Interviewer: The target is a CopG family transcriptional regulator from Hyphomicrobiales, possibly one domain of it, and the binder is a 94-residue minibinder.

Target sequence: MLMNQTLKEAIRAVEALPEAEQEELAQALRRMALRKKVEAMLAEAEAEGGEIPQDEVFDRVLRRHGQ

Starting design: SDEIEEKILLSIIKIYNAGDAKEFIEALEEFIEALEAELEEEEELSAEERRKKESLLENAKRKANLFQITKDVDPKEVREAKKAMLRDIRKVLQ

Here is the predicted structure of the unmutated complex.
Amino acid sequence: MLMNQTLKEAIRAVEALPEAEQEELAQALRRMALRKKVEAMLAEAEAEGGEIPQDEVFDRVLRRHGQ
Amino acid sequence: SDEIEEKILLSIIKIYNAGDAKEFIEALEEFIEALEAELEEEEELSAEERRKKESLLENAKRKANLFQITKDVDPKEVREAKKAMLRDIRKVLQ
């Protein structure tokens, strides 16, 4: 799905605004989409499990380097 | 600022997508730079938010340095380091 009707209607409303305001709203939308993408990625990484504390990661790499 | 936030978000995506130590180091360096800019420029951070972000920054710097001096890092170690960073990032951003 590329874009729903509600979003299309919102874009039409924005087209009536001055170009500077159109740019401001476009950047805000882009940032909101980016935040949602990052949260989904972070949620996916946590759901995979198997994370270990930062100090343990450091210790494991150091042990392997000593081999 | 909105530009700093964007840089932070883009660097997190880069961390998520890093497949080897070199890519992970590069992503961490971008994240470090963006987070340092936030800590320097953002006046609205609470003391608690600042402390959490400083801890996150310290961990990112430690990982980047470690992986730079440890050239033959196992892909498994890269994945573990990524997961630890991403988990901590999520905790701070929540």
């Amino acid at each position: 799905m590329l874009m729903n009707q509600t979003l299309k209607e919102a874009i039409r409303a924005v087209e009536a605004l001055p170009e500077a305001e159109q740019e401001e709203l476009a950047q805000a939308l882009r940032r909101m989409a980016l935040r949602k993408k990052v949260e989904a990625m972070l949620a996916e990484a946590e759901a995979e499990g198997g994370e270990i504390p930062q100090d343990e990661v450091f210790d494991r790499v150091l042990r392997r380097h000593g081999q | 600022s909105d530009e700093i936030e964007e840089k932070i978000l883009l660097s997190i995506i880069k961390i998520y997508n890093a497949g080897d130590a070199k890519e992970f180091i590069e992503a961490l360096e971008e994240f470090i730079e963006a987070l340092e800019a936030e800590l320097e420029e953002e006046e609205e951070l609470s003391a608690e938010e600042r402390r959490k972000k400083e801890s996150l920054l310290e961990n990112a710097k430690r990982k980047a340095n470690l992986f730079q001096i440890t050239k033959d890092v196992d892909p498994k170690e890269v994945r573990e380091a990524k997961k630890a960073m991403l988990r901590d990032i999520r905790k701070v951003l929540q």

How does it sit?

Designer: Binder helix 1 lies along the target's Leu34, Val38 and Met41, helix 3 covers Phe58 and Val61, and helix 4 reaches from Leu42 to Arg64. The structures are computed, so every effect on binding is a prediction, not a measurement.

Interviewer: The first trial makes T70A, V73P and E77L. What do those residues touch?

Designer: Thr70 meets the target's Val61 and His65, Glu77 meets Val61 and Arg64, and Val73 has no steady partner. The set is predicted to boost binding and becomes the best design so far. Leu77 lies against target Val57, Arg60 and Val61, plausibly suiting that largely nonpolar patch, though no substitution is isolated. Ala70 keeps only His65, and Pro73 stays clear.

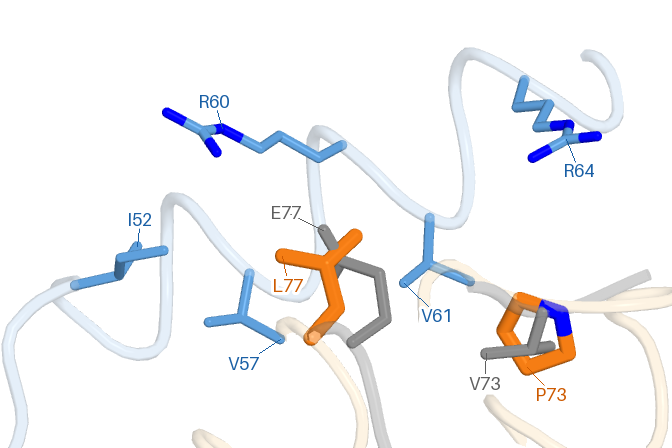
E77L and V73P near target Val57, Arg60 and Val61, with old side chains gray, new ones orange and target residues blue. Only one of the repeated predictions is pictured each time, with dashes for its possible hydrogen bonds; the text follows the consensus of the predictions, so the two can differ.

Interviewer: Building on that, what about D2N, Y16H and M85I?

Designer: Asp2 pairs with target Arg31, Tyr16 touches Met41 and hydrogen-bonds to Glu44, and Met85 has no stable contact. Predicted binding is about unchanged, so these are not kept. Asn2 loses the salt bridge but stays against Arg31, while His16 preserves both contacts.

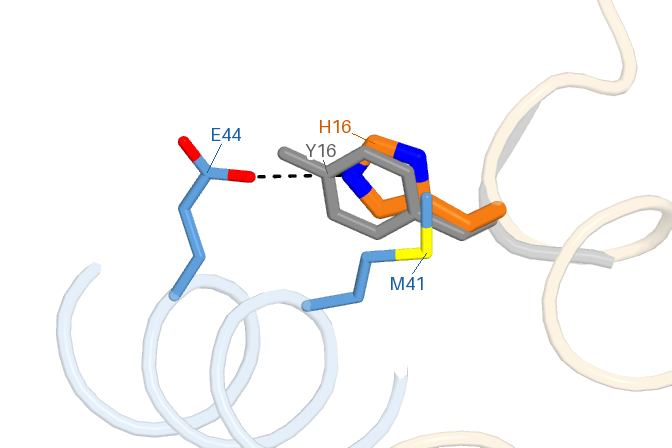
Y16H beside target Met41 and Glu44.

Interviewer: And E6M, I69V and I89P?

Designer: Glu6 forms a salt bridge with target Arg30, Ile69 grazes Leu62 and His65, and Ile89 rests on Leu42. This trial scores far below the best design so far. Met6 trades its bridge for contact with Arg31 and Leu34, and Pro89 nearly loses Leu42. Proline lacks a backbone hydrogen-bond donor and may disrupt helix 4.

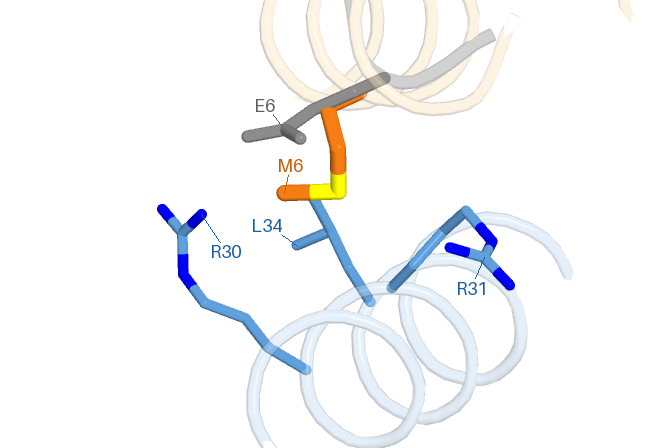
E6M with target Arg30, Arg31 and Leu34.

Interviewer: How do E5I, N17T and E80R fare?

Designer: Glu5 pairs with target Arg35, and Asn17 brushes Met41. Glu80 now nestles into the target's loop, hydrogen-bonding to the backbone of Glu51 and Ile52. The substitutions are expected to reduce affinity. The binder shifts, Ile5 cannot form the salt bridge, and Arg80 touches only Pro53. Losing both polar anchors probably matters.

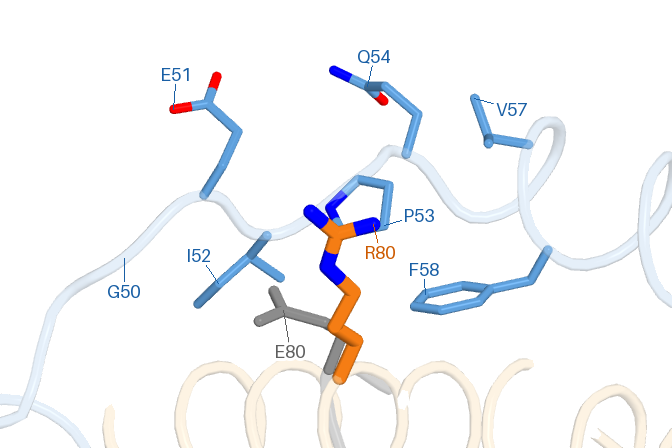
E80R near target Glu51, Ile52 and Pro53.

Interviewer: What happens with I13L, L66Y and L77D?

Designer: Ile13 covers target Lys37, Val38 and Met41; Leu66 covers Phe58, Val61 and Leu62; Leu77 sits on the Val57 patch. Together they are predicted to diminish binding. In a shifted pose, Leu13 keeps only Met41, Tyr66 loses Val61, and Asp77 holds nothing steadily. The nonpolar fit seems to loosen at all three sites.

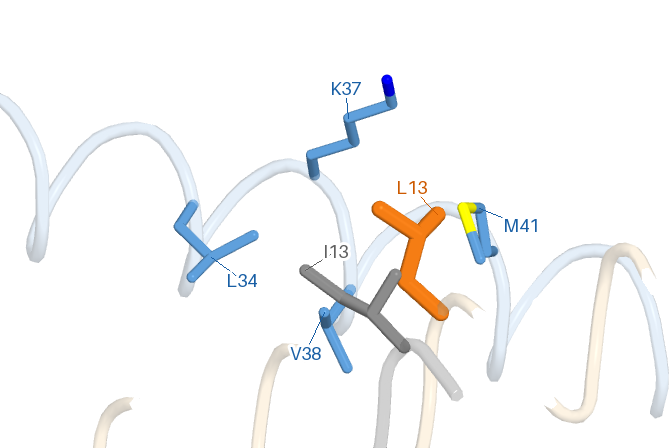
I13L with target Lys37, Val38 and Met41.

Interviewer: Take K76A, E80I and R90K.

Designer: Lys76 pairs with target Glu51 and touches Ile52, Glu80 grips the loop, and Arg90 lies over Leu42 and Ala43, bridging to Glu46. The result scores below the best design so far. Lys90 retains all those contacts, but Ala76 has none and Ile80 moves to Pro53 and Phe58. Releasing the loop is the likelier cost.

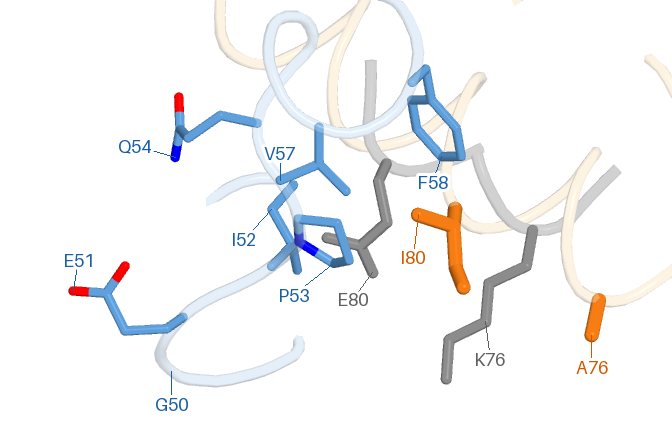
E80I and K76A near target Glu51, Ile52, Pro53 and Phe58.

Interviewer: What of E80T, R87L and R90M?

Designer: Glu80 and Arg90 hold the target's loop and Glu46, while Arg87 skims Gly49 and Gly50. Expected affinity falls. Leu87 gains Ala45 and Glu46, but Thr80 touches Ile52 and Val57 without hydrogen bonds, and Met90 has no charge for Glu46. The added packing apparently cannot repay the polar losses.

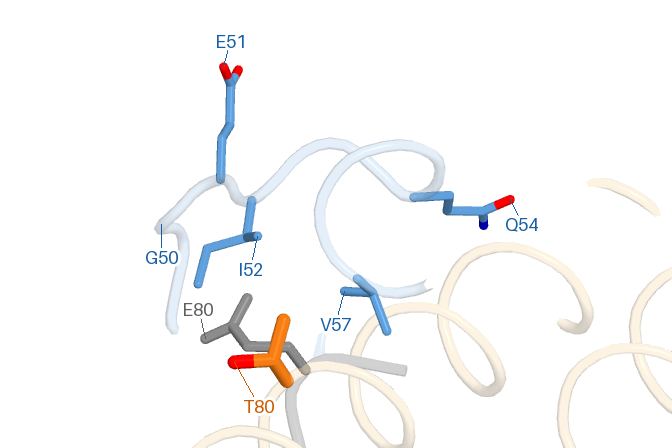
E80T beside target Ile52 and Val57.

Interviewer: Suppose the substitutions are N17F, L66R and A81Y.

Designer: Leu66 occupies the target's Phe58 patch, whereas Asn17 and Ala81 only graze Met41 and Gln54. The set is predicted to diminish binding sharply. Phe17 gains Met41, Tyr81 reaches Phe58, and Arg66 bridges to Asp59, yet Arg66 leaves Val61 and the binder shifts. Charge and bulk around Phe58 may spoil the fit.

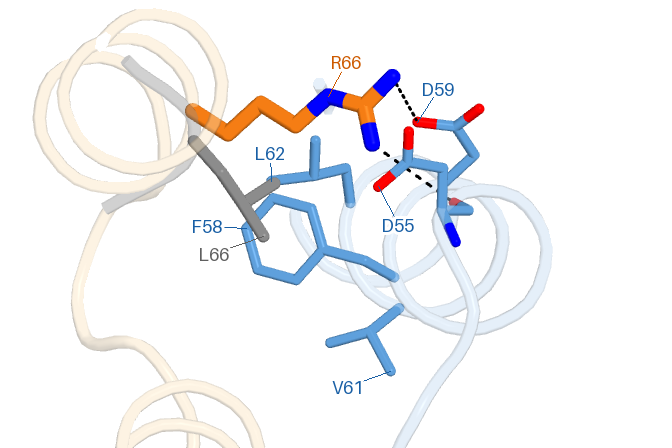
L66R among target Phe58, Asp59, Val61 and Leu62.

Interviewer: How about L9A, L66Y and R90F?

Designer: Leu9 spans target Leu34, Arg35 and Val38, Leu66 sits by Phe58, and Arg90 pairs with Glu46. These are expected to reduce affinity. The pose moves, small Ala9 reaches only Leu34, and Tyr66 loses Phe58. Phe90 keeps its neighbors but not the salt bridge. Any of these losses could contribute.

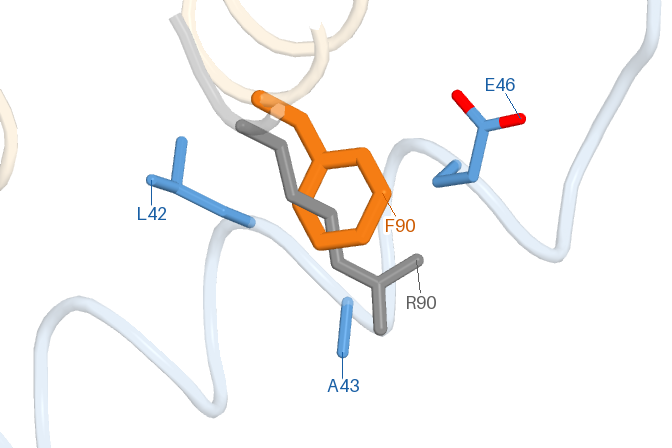
R90F with target Leu42, Ala43 and Glu46.

Interviewer: Consider E6W, A70L and E80D.

Designer: Glu6 pairs with target Arg30, Ala70 touches His65, and Glu80 binds the loop backbone. Predicted binding weakens. Trp6 spreads over Arg30, Arg31 and Leu34 without a salt bridge, and Leu70 adds Val61. Asp80 keeps the charge but loses the loop, suggesting that glutamate's extra reach matters too.

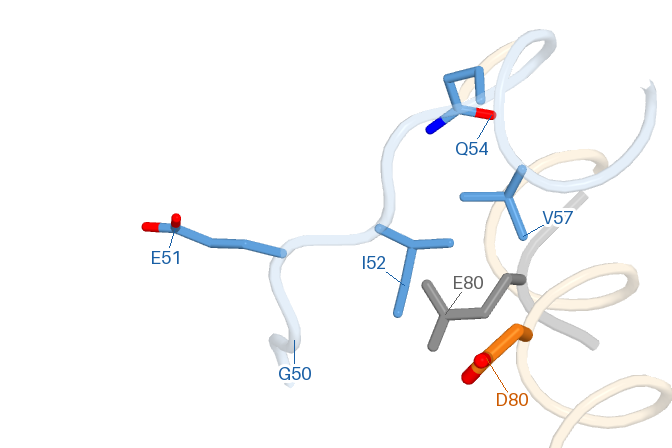
E80D near target Gly50, Glu51 and Ile52.

Interviewer: What do L10F, D74R and K83Q do?

Designer: Leu10 rests on target Leu34, Asp74 is at the edge of Arg64, and Lys83 hydrogen-bonds to Gly49's backbone. They score below the best design so far. Phe10 gains no partner, Gln83 swaps the hydrogen bond for contact with Ala45, and Arg74 approaches Arg64, where like charges probably repel.

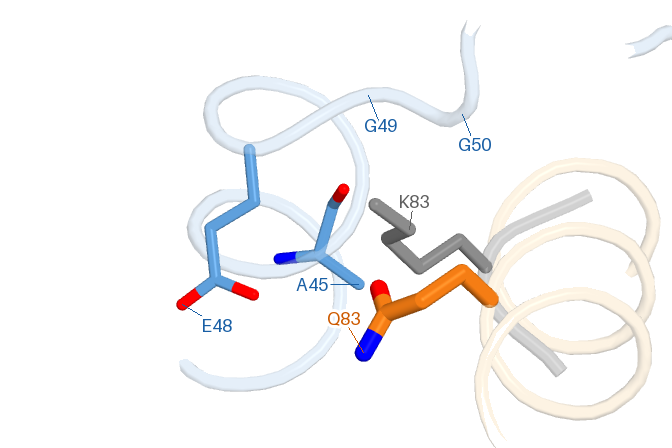
K83Q beside target Ala45 and Gly49.

Interviewer: And E5W, K71T and L77E?

Designer: Glu5 pairs with target Arg35, Lys71's backbone hydrogen-bonds to His65, and Leu77 covers Val57, Arg60 and Val61. This combination is predicted to diminish binding. Trp5 hardly reaches Arg35, and Thr71 loses contact. Glu77 bridges to Arg64 but gives up Val57 and Arg60, consistent with a site that prefers a nonpolar side chain.

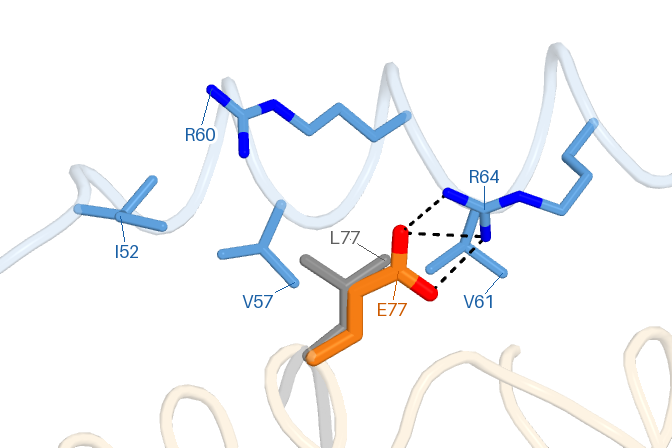
L77E with target Val57, Arg60, Val61 and Arg64.

Interviewer: What about D2N, Y16H and R90K together?

Designer: Asp2 pairs with target Arg31, Tyr16 meets Met41 and Glu44, and Arg90 bridges to Glu46. The trio is expected to enhance affinity and becomes the best design so far. Asn2 and His16 keep their packing but lose their polar links. Lys90 preserves arginine's contacts, and binder Arg87 settles against target Ala45 and Gly49. D2N and Y16H were neutral alongside M85I, which points toward R90K, but it is never tested alone and the contacts do not clearly explain the gain.

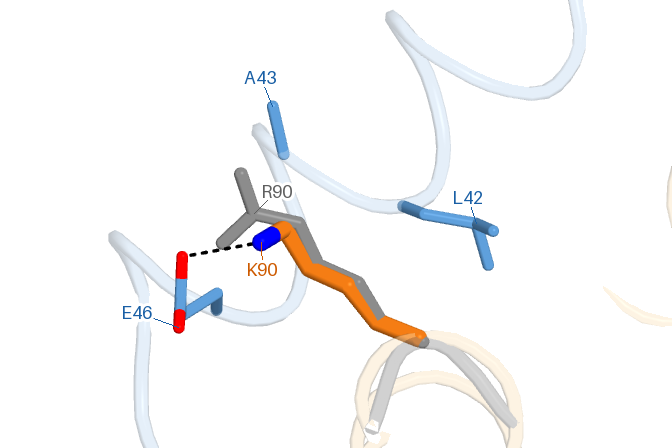
R90K with target Leu42, Ala43 and Glu46.

Interviewer: From that design, how do L66V, E80I and A81S fare?

Designer: Leu66 covers target Phe58, Val61 and Leu62, Glu80 holds the loop, and Ala81 brushes Gln54. They score below the new best. Shorter Val66 loses Leu62, Ile80 keeps only Ile52, and Ser81 stays marginal. Reduced packing and missing loop hydrogen bonds are both plausible causes.

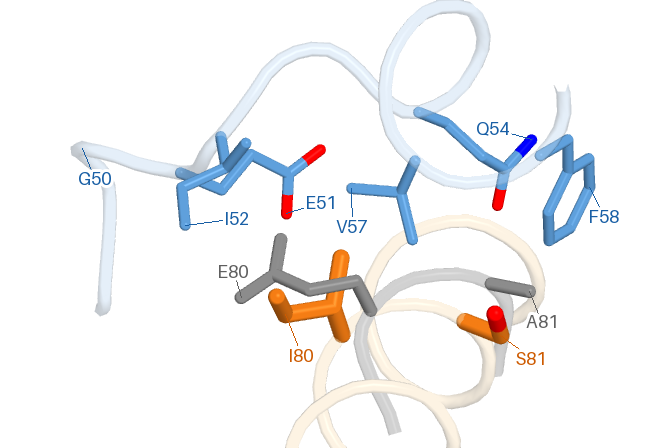
E80I and A81S near target Ile52, Gln54 and Phe58.

Interviewer: What follows from I13V, G19K and K63A?

Designer: Ile13 spans target Lys37, Val38 and Met41, Gly19 has no lasting contact, and Lys63 touches Phe58. Affinity is expected to drop. Lys19 stays clear and Ala63 keeps Phe58, but Val13, like leucine earlier, retains only Met41. Isoleucine's particular shape seems to fit here.

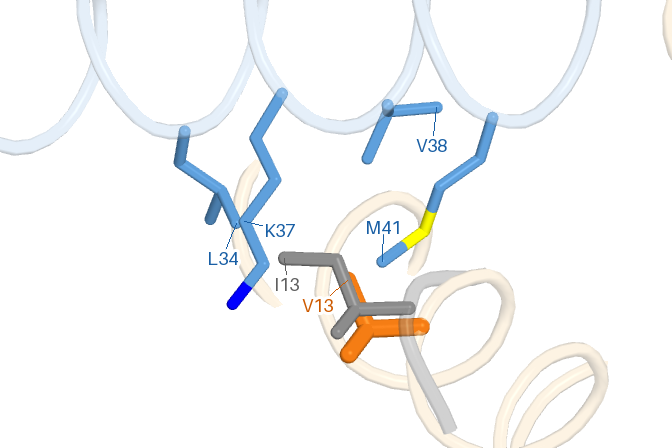
I13V with target Lys37, Val38 and Met41.

Interviewer: And E5A, L77R and L86T?

Designer: Glu5 pairs with target Arg35, Leu77 covers the Val57 patch, and Leu86 rests on Leu42 and Ala45. The trial scores far below the best design so far. Ala5 loses contact, Thr86 loses Ala45, and Arg77 moves to Val61 and Leu62 as the binder shifts. Weakening several separate anchors may explain the size of the fall.

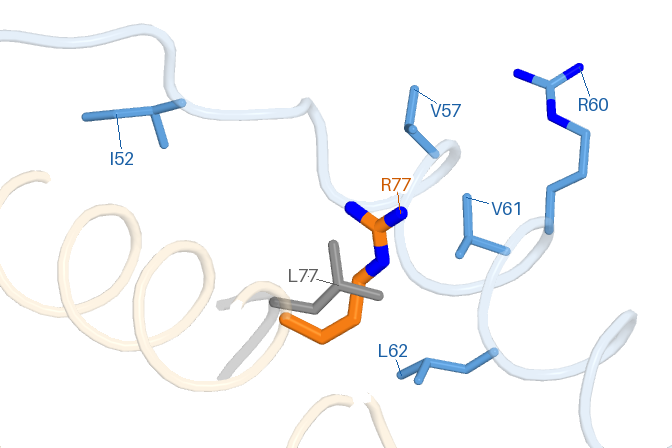
L77R among target Val57, Arg60, Val61 and Leu62.

Interviewer: Which design comes out best overall?

Designer: The one carrying D2N, Y16H, T70A, V73P, E77L and R90K. It scores above the start, and its modeled interface is confident.

Final design: SNEIEEKILLSIIKIHNAGDAKEFIEALEEFIEALEAELEEEEELSAEERRKKESLLENAKRKANLFQIAKDPDPKLVREAKKAMLRDIKKVLQ

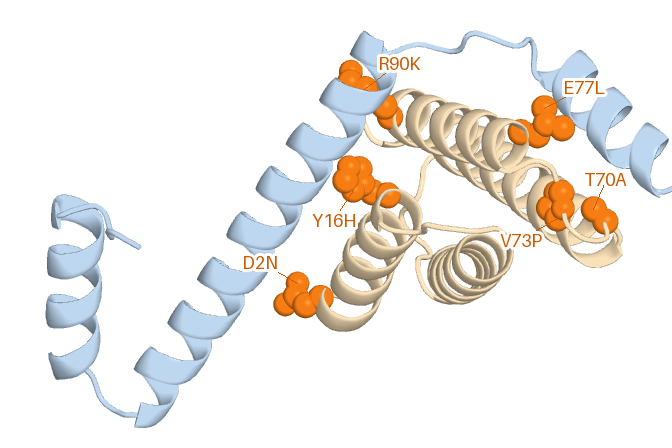
The final complex, with the target pale blue, the binder pale orange and substituted side chains as orange spheres.

Interviewer: What does this target want from a binder?

Designer: With the caveat that substitutions always come in groups, the predictions favor well-fitted aliphatic side chains on three patches. Binder Leu9 and Ile13 cover the target's Leu34 to Met41, Leu86 and Ile89 cover Leu42, and Leu66 and Leu77 cover Val57 to Leu62.

Around these, they favor binder Glu5 and Glu6 facing target Arg35 and Arg30, a positive residue at 90 facing Glu46, and Lys76, Glu80 and Lys83 along the target's loop. Every trial replacing Glu80 scores lower, even with aspartate.

They disfavor charge at binder positions 66 and 77, smaller or reshaped side chains at 9, 13 and 66, arginine facing target Arg64, proline within helix 4, and trading polar anchors for nonpolar bulk.